Mutational analysis of an antibody Fv designed against a CopG-family protein

The target is a CopG-family ribbon-helix-helix protein from Thermomonas.

Target sequence: MTDLVLRDIAPDLAERIRKLAELQGRSVHDVMAEVLDAGVFACEIKLRKQLDLEEEAALKQAIAALEQVPDDTGFGLIGRI

Starting Fv, numbered sequentially along each chain: VH: QVQLVQSGAEVKKPGSSVKVSCKASGGTSIMQLFSWVRQAPGQGLEWMGWIIPVFGIINYAQKFQGRVIITADESSNTAYMELNSLKSEDTAVYYCAKGPVNGSGGSPSYSHLALAIWGQGTMVTVSS VL: DIVLTQTPLSLPVSLGDQASISCRSSQSLLDLFGYNEVHWYLQKPGQSPKLLIYKISNRLSGVPDRFSGSGSGTDFTLKISRVEAEDLGVYFCSQADRTFTLTFGAGTKLELK

In silico complex, binder last:
Amino acid sequence: MTDLVLRDIAPDLAERIRKLAELQGRSVHDVMAEVLDAGVFACEIKLRKQLDLEEEAALKQAIAALEQVPDDTGFGLIGRI
Amino acid sequence: QVQLVQSGAEVKKPGSSVKVSCKASGGTSIMQLFSWVRQAPGQGLEWMGWIIPVFGIINYAQKFQGRVIITADESSNTAYMELNSLKSEDTAVYYCAKGPVNGSGGSPSYSHLALAIWGQGTMVTVSS
Amino acid sequence: DIVLTQTPLSLPVSLGDQASISCRSSQSLLDLFGYNEVHWYLQKPGQSPKLLIYKISNRLSGVPDRFSGSGSGTDFTLKISRVEAEDLGVYFCSQADRTFTLTFGAGTKLELK
Repeated sequence: MTDLVLRDIAPDLAERIRKLAELQGRSVHDVMAEVLDAGVFACEIKLRKQLDLEEEAALKQAIAALEQVPDDTGFGLIGRI
Repeated sequence: QVQLVQSGAEVKKPGSSVKVSCKASGGTSIMQLFSWVRQAPGQGLEWMGWIIPVFGIINYAQKFQGRVIITADESSNTAYMELNSLKSEDTAVYYCAKGPVNGSGGSPSYSHLALAIWGQGTMVTVSS
Repeated sequence: DIVLTQTPLSLPVSLGDQASISCRSSQSLLDLFGYNEVHWYLQKPGQSPKLLIYKISNRLSGVPDRFSGSGSGTDFTLKISRVEAEDLGVYFCSQADRTFTLTFGAGTKLELK
């Protein structure tokens, strides 16, 4: 179990958190923990998707570079790539 | 505590579609992740996809991409799975499941993709 | 795509035996986010699967301590120190990959000799 400390939370955000906890009949601690975890997971999903798109783009560039190698019919009879 | 109740068994013809519902009741959570898992008779478990309704994030298994539509209605706390272009090999029990609500009371470990709560299953039979 | 290979597919035991079930992943799951989402389920005939162990080694509340999970990299193991009649059924491992997709192993049937 690890403590994280966030100081100087905007008063209106703090009040929104308290109201959310009240409406759900839950402790402020539990609501904050859940919201943080959900937000972190959502960020992880988006970041992973961004990294996958970058990896895909790099692969497409590498394939395009390889496709620039000529398909020489004469070379293909001798040693085609 | 939290229960997942699914819609009843269905018999379908090839080429048709089926839509299974999964209503969550009991405890409440701000963020829920609903997974759909199927099991053909005598076979293992096969994940189909999940949805996080509050964020509108959906993830599909590649095998079902283009045939499955997973949706949710937050007002009724219900998730749906629709499978199109049914074939006989789609005959299976379809489960909804969700991960544990963790972080409550300072839990040291949290998992979104450990499926702690399962519905009772919905048998879908595809036959001509 | 991740392939999870469970061995054995069938594990005949006597009550009181120690049982060990292996789950091997085709890919290491140590990625940028350090995810170790390997989980174990028991399914008894006519029932929905039940989660036993999550994130390799964490027992879900109410799961007896005779169940233990371990492993790292691509190799994961579920052990039952003293098999009881209620432990019989099919065990599945599951794994989430770096794109948050799930895969299940084919299952291991724990059954009486």

All structures and outcomes described here are computed predictions, and real binding may differ.

(1) The first variant combines VH N102Y with VL R98E/T99D. VH N102 has no steady target contact, and VL T99 grazes target R48 and D52. VL R98 forms salt bridges with target D52 and E55 but lies against the like-charged R48. The predicted effect on binding is stabilizing, and this variant becomes the parent sequence. VH Y102 meets target E34, and both new VL carboxylates pair with R48, although VL D99 sits near the acidic D52. Replacing repulsion with attraction at R48 plausibly helps offset the loss of the old salt bridges and of hydrogen bonds from VH S29 and M31 to E34.

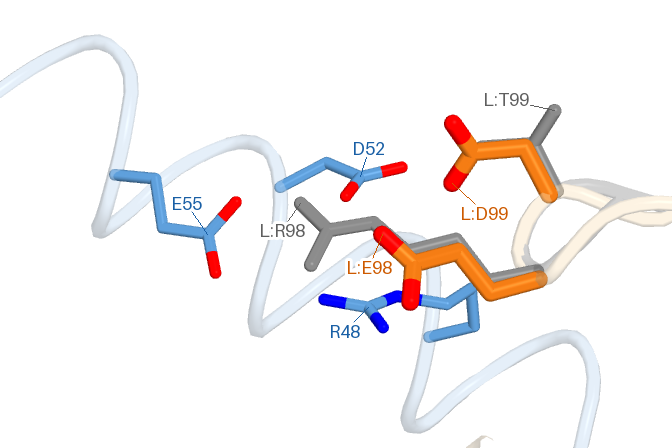
VL R98E/T99D beside target R48, D52 and E55, with old side chains in gray, new ones in orange and target residues in blue. Only one of the repeated predictions is pictured each time, with dashes for its possible hydrogen bonds; some don't hold up in repeat predictions, and the text doesn't count them.

(2) VH I30L/M31I/S111G alters two CDR-H1 residues and a CDR-H3 serine with no steady contact. In the parent sequence, VH I30 touches target E34 and V35, with a backbone hydrogen bond to E34, while VH M31 rests on target A38 and F41. For binding, the combination is predicted to be beneficial, and it becomes the new parent sequence. VH L30 reaches target L20 and Q24, VH I31 covers V35 and A38, and both backbones bond to E34. VH G111 stays clear of the target, while VH T28 gains a backbone bond to target R26. A better-seated CDR-H1 is a likely explanation, though no mutation is isolated.

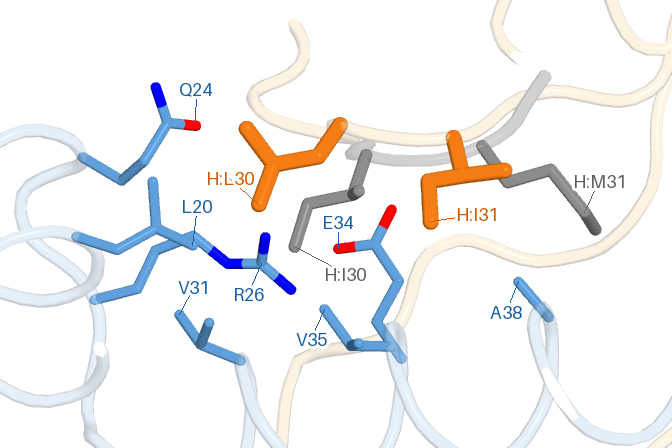
VH I30L/M31I with target L20, Q24, E34, V35 and A38.

(3) VH L30K/S107A replaces the leucine against target L20 and Q24, along with a serine that has no steady contact. The model flags this variant as probably looser than the parent sequence, which is retained. VH K30 keeps Q24 and the backbone bond to E34 but loses L20, and VH A107 finds no partner. A charged side chain presumably suits this hydrophobic spot less well.

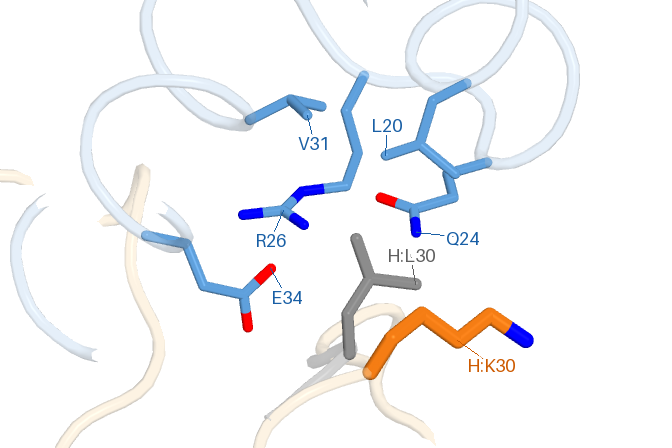
VH L30K near target L20, Q24 and E34.

(4) VH S29R/L30D/G105N changes the same leucine, a serine that skims target R26 and E34, and a glycine at the edge of target D30. The predicted verdict is strongly destabilizing, so the parent sequence stands. VH D30 gives up L20, Q24 and the backbone bond, and places its negative charge beside target E34. VH R29 only grazes Q24, VH N105 has no steady contact, and VH T28 loses its bond to R26. Repulsion combined with lost packing could explain the size of the drop.

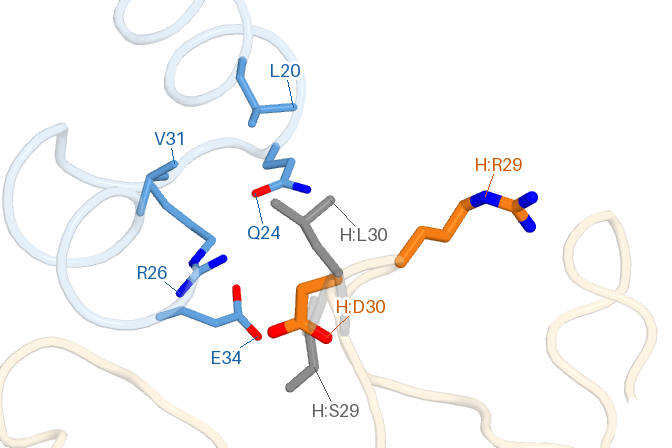
VH S29R/L30D near target L20, Q24, R26 and E34.

(5) In VH L33V/F55L/G103K, the original leucine contacts target F41, the CDR-H2 phenylalanine covers target A38 and A42, and the glycine brushes target D30. The change is expected to harm binding and is not kept. VH V33 and L55 scarcely reach their predecessors' partners, and VH K103 still only brushes D30. Alanines leave a shallow surface, which a leucine may be too small to cover from this position.

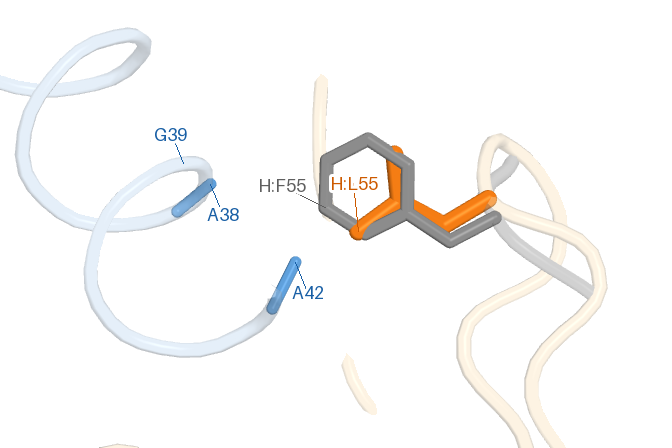
VH F55L over target A38, G39 and A42.

(6) VH S29Y with VL F100V changes the peripheral serine and a CDR-L3 phenylalanine that lies among target F41, E44, I45 and R48. Modelled binding is looser, and the parent sequence remains. VL V100 retains only F41 and R48, while VH Y29 makes glancing contacts. New backbone bonds appear elsewhere, but VL D99 loses its salt bridge to R48 and VH T28 its bond to R26. Valine probably underfills the space that the ring occupies.

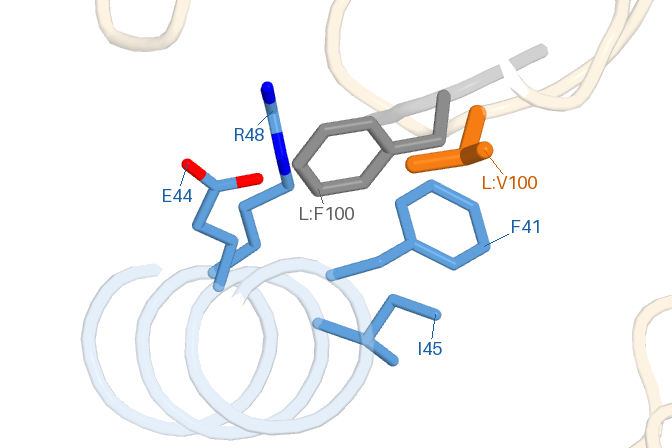
VL F100V among target F41, E44, I45 and R48.

(7) VH I31R is paired with VL Y35H. The isoleucine covers target V35 and A38 and bonds to E34 through its backbone, while the CDR-L1 tyrosine hydrogen-bonds to target E44. The pair is predicted to be strongly destabilizing and is discarded. VL H35 preserves the E44 bond and adds contact with F41. VH R31 forms a salt bridge with E34 but leaves the hydrophobic patch and approaches the like-charged target R26, while VH L30 loses L20 and Q24. The salt bridge apparently cannot compensate for an unseated CDR-H1.

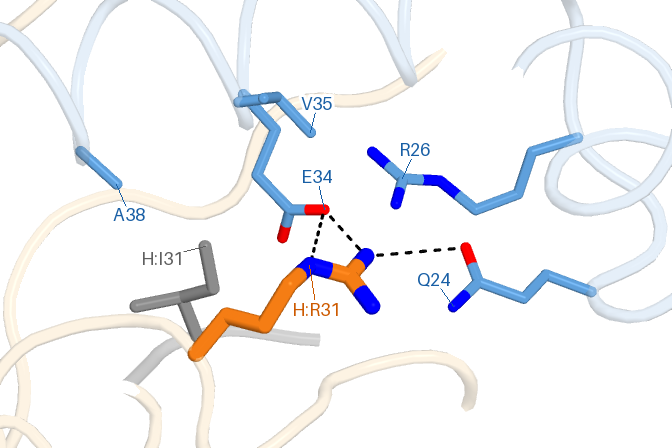
VH I31R near target R26, E34, V35 and A38.

(8) The next variant is VH T28V/F55Y with VL L32M. VH T28 contacts target R26 and bonds to it through the backbone, VH F55 covers A38 and A42, and VL L32 grazes target L51. The mutations are expected to be harmful to binding and are dropped. VH Y55 keeps both alanine contacts, but VH V28 merely brushes Q24 and VL M32 has no steady partner. Losing R26 is the most visible cost, although the added hydroxyl on VH Y55 may also matter.

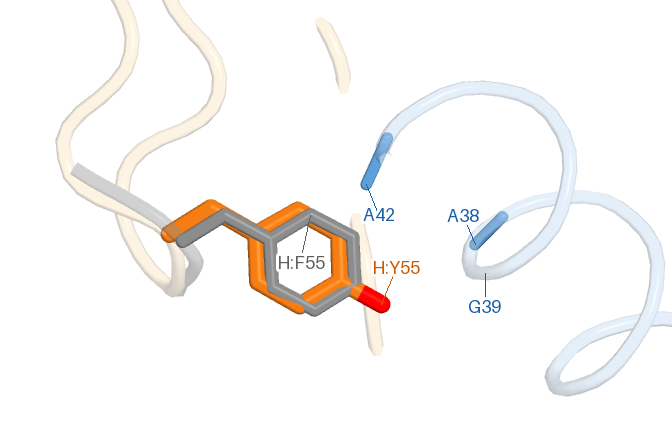
VH F55Y over target A38, G39 and A42.

(9) VH F55W with VL L32F/F33M revisits the ring over target A38 and A42 and the leucine near L51, and replaces a phenylalanine that contacts target E44 and L47. Predicted binding is looser than for the parent sequence, which stays. VL F32 takes over E44 and L47 and adds R48, leaving VL M33 marginal. VH W55 still covers the alanines, but VH I57 loses A42 and VH H112 loses its packing against D37. The larger ring may displace its neighbours.

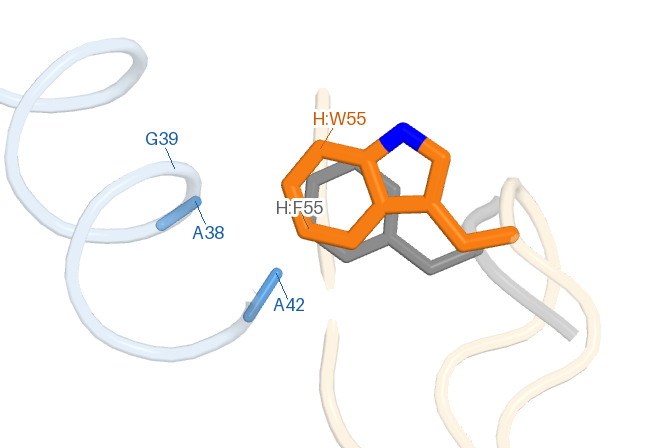
VH F55W over target A38, G39 and A42.

(10) VH F55W/S107V with VL F100W changes the phenylalanines over the target alanines and beside F41, E44, I45 and R48, plus a serine without steady contact. The computed effect is destabilizing, and the variant is set aside. Both tryptophans keep their predecessors' partners, and VH V107 gains none. However, VH I31 loses target V35, VH W50 loses I45, and VH I57 again loses A42. The extra bulk seems to hold surrounding residues off the target.

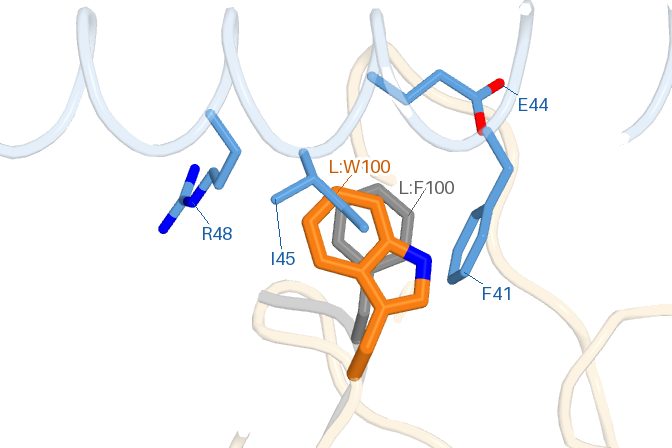
VL F100W among target F41, E44, I45 and R48.

(11) VH I57T/S104G/S109T replaces an isoleucine spanning target A42 and I45 and two serines that skim target D30 and D37, respectively. For binding, the set is predicted to be harmful, leaving the parent sequence unchanged. VH T57 retains only I45, and neither new CDR-H3 residue makes a steady contact. Threonine, being shorter and more polar, probably matches this nonpolar surface less well.

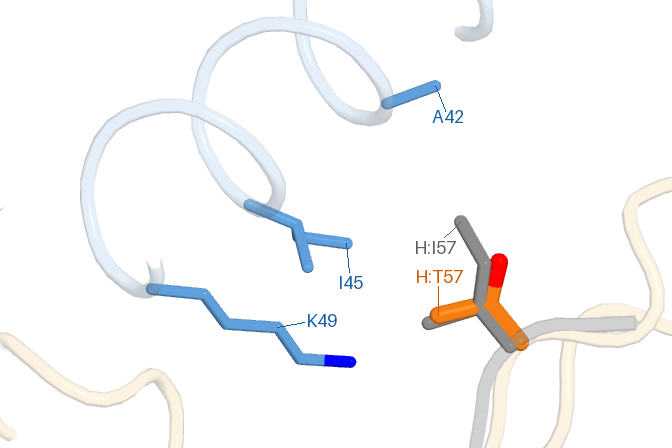
VH I57T near target A42, I45 and K49.

(12) VH I52P/S109R with VL F100T changes an isoleucine on target F41, the serine near D37, and the ring among F41, E44, I45 and R48. The model flags a much looser interaction, and the variant is not adopted. It yields no reliable bound arrangement, so contacts cannot explain the result. Removing two hydrophobic partners of F41 at once is a possible cause, as is distortion of CDR-H2 by proline.

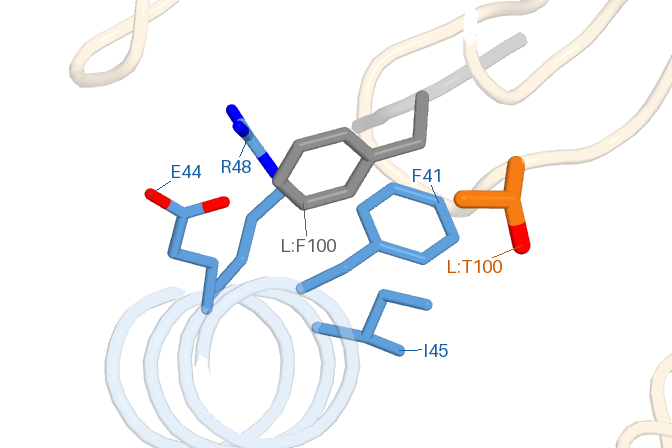
VL F100T with target F41, E44, I45 and R48.

(13) VH I31A/I52L/S104Q alters the isoleucine on target V35 and A38, the isoleucine on F41, and the serine near D30. The predicted verdict is destabilizing, and the parent sequence is kept. VH A31 loses V35 and the backbone bond to E34, VH L52 only grazes F41, and VH Q104 has no steady contact. Although VH S29 regains a bond to E34, the results suggest that both the size and the branching of these hydrophobic side chains matter.

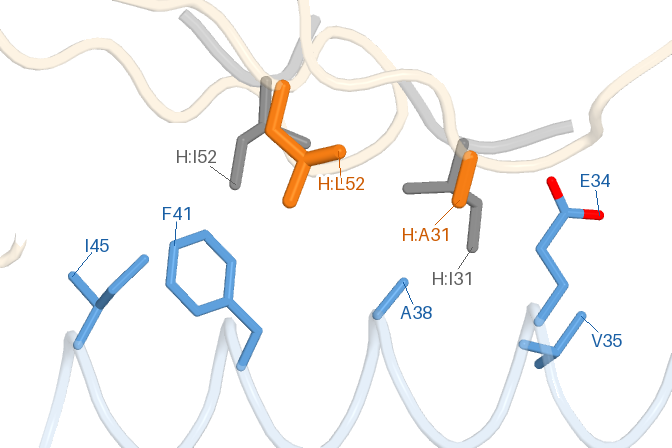
VH I31A/I52L near target E34, V35, A38 and F41.

(14) VH I31R/H112L is combined with VL D99Y. VH I31 covers target V35 and A38, VH H112 hydrogen-bonds to target D37 and touches F41, and VL D99 pairs with R48. The change is expected to be very harmful to binding and is not carried forward. The complex cannot be placed with confidence, so no new contacts can be assigned. Both variants containing VH I31R fall sharply, which casts suspicion on the arginine without isolating it.

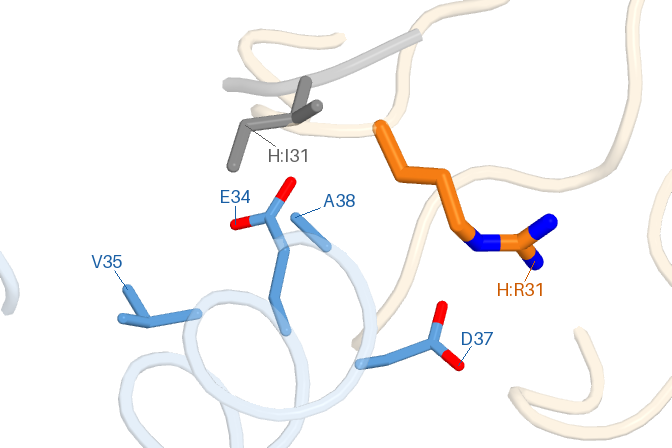
VH I31R with target E34, V35, D37 and A38.

(15) VH H112D/A116L replaces the histidine on target D37 and F41 and an alanine with no steady contact. Predicted binding is tighter, and this variant becomes the parent sequence. Neither new residue touches the target steadily. Instead, VH Y110 now hydrogen-bonds to E34 and, through its backbone, to D37, while VH L33 loses contact with F41. The gain therefore appears indirect, perhaps through a rearranged CDR-H3, and cannot be assigned to either mutation alone.

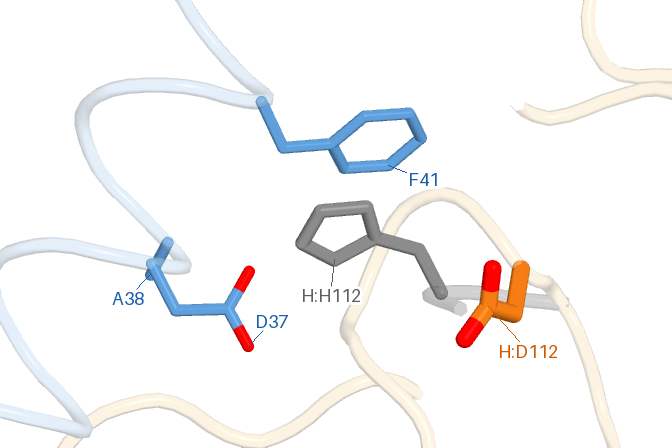
VH H112D near target D37, A38 and F41.

The best design carries VH I30L/M31I/N102Y/S111G/H112D/A116L and VL R98E/T99D. It is predicted to bind far better than the starting Fv, with moderate confidence in the modelled interface.

Final sequence: VH: QVQLVQSGAEVKKPGSSVKVSCKASGGTSLIQLFSWVRQAPGQGLEWMGWIIPVFGIINYAQKFQGRVIITADESSNTAYMELNSLKSEDTAVYYCAKGPVYGSGGSPSYGDLALLIWGQGTMVTVSS VL: DIVLTQTPLSLPVSLGDQASISCRSSQSLLDLFGYNEVHWYLQKPGQSPKLLIYKISNRLSGVPDRFSGSGSGTDFTLKISRVEAEDLGVYFCSQADEDFTLTFGAGTKLELK

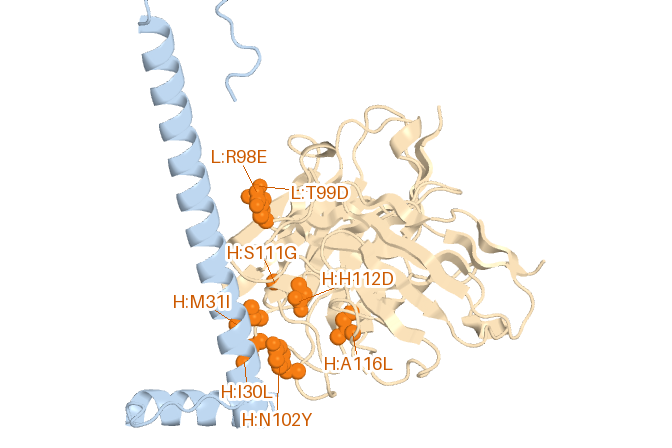
The final complex, with the target in pale blue, the binder in pale orange and side chains that differ from the start as orange spheres.

The predictions favor a binder that covers the target's helical surface from E34 to R48 with closely fitted hydrophobic side chains. VH L30 sits against target Q24 and VH I31 over V35 and A38, with both backbones bonded to E34. VH W50, I52, F55 and I57, together with VL F100, cover target A38, F41, A42 and I45, and phenylalanine appears to be the best size tried at VH 55 and VL 100. The target's acidic residues are met by tyrosines: VH Y102 and Y110 around E34 and D37, and VL Y35 at E44, alongside VL F33. Target R48 is best matched by an acidic CDR-L3, with VL D99 supplying the final salt bridge.

The predictions disfavor charge at VH 30 or 31, smaller or more polar residues in the hydrophobic patch, and tryptophan in place of either phenylalanine at VH 55 and VL 100. Because every variant changes several residues, these preferences are inferences from combinations.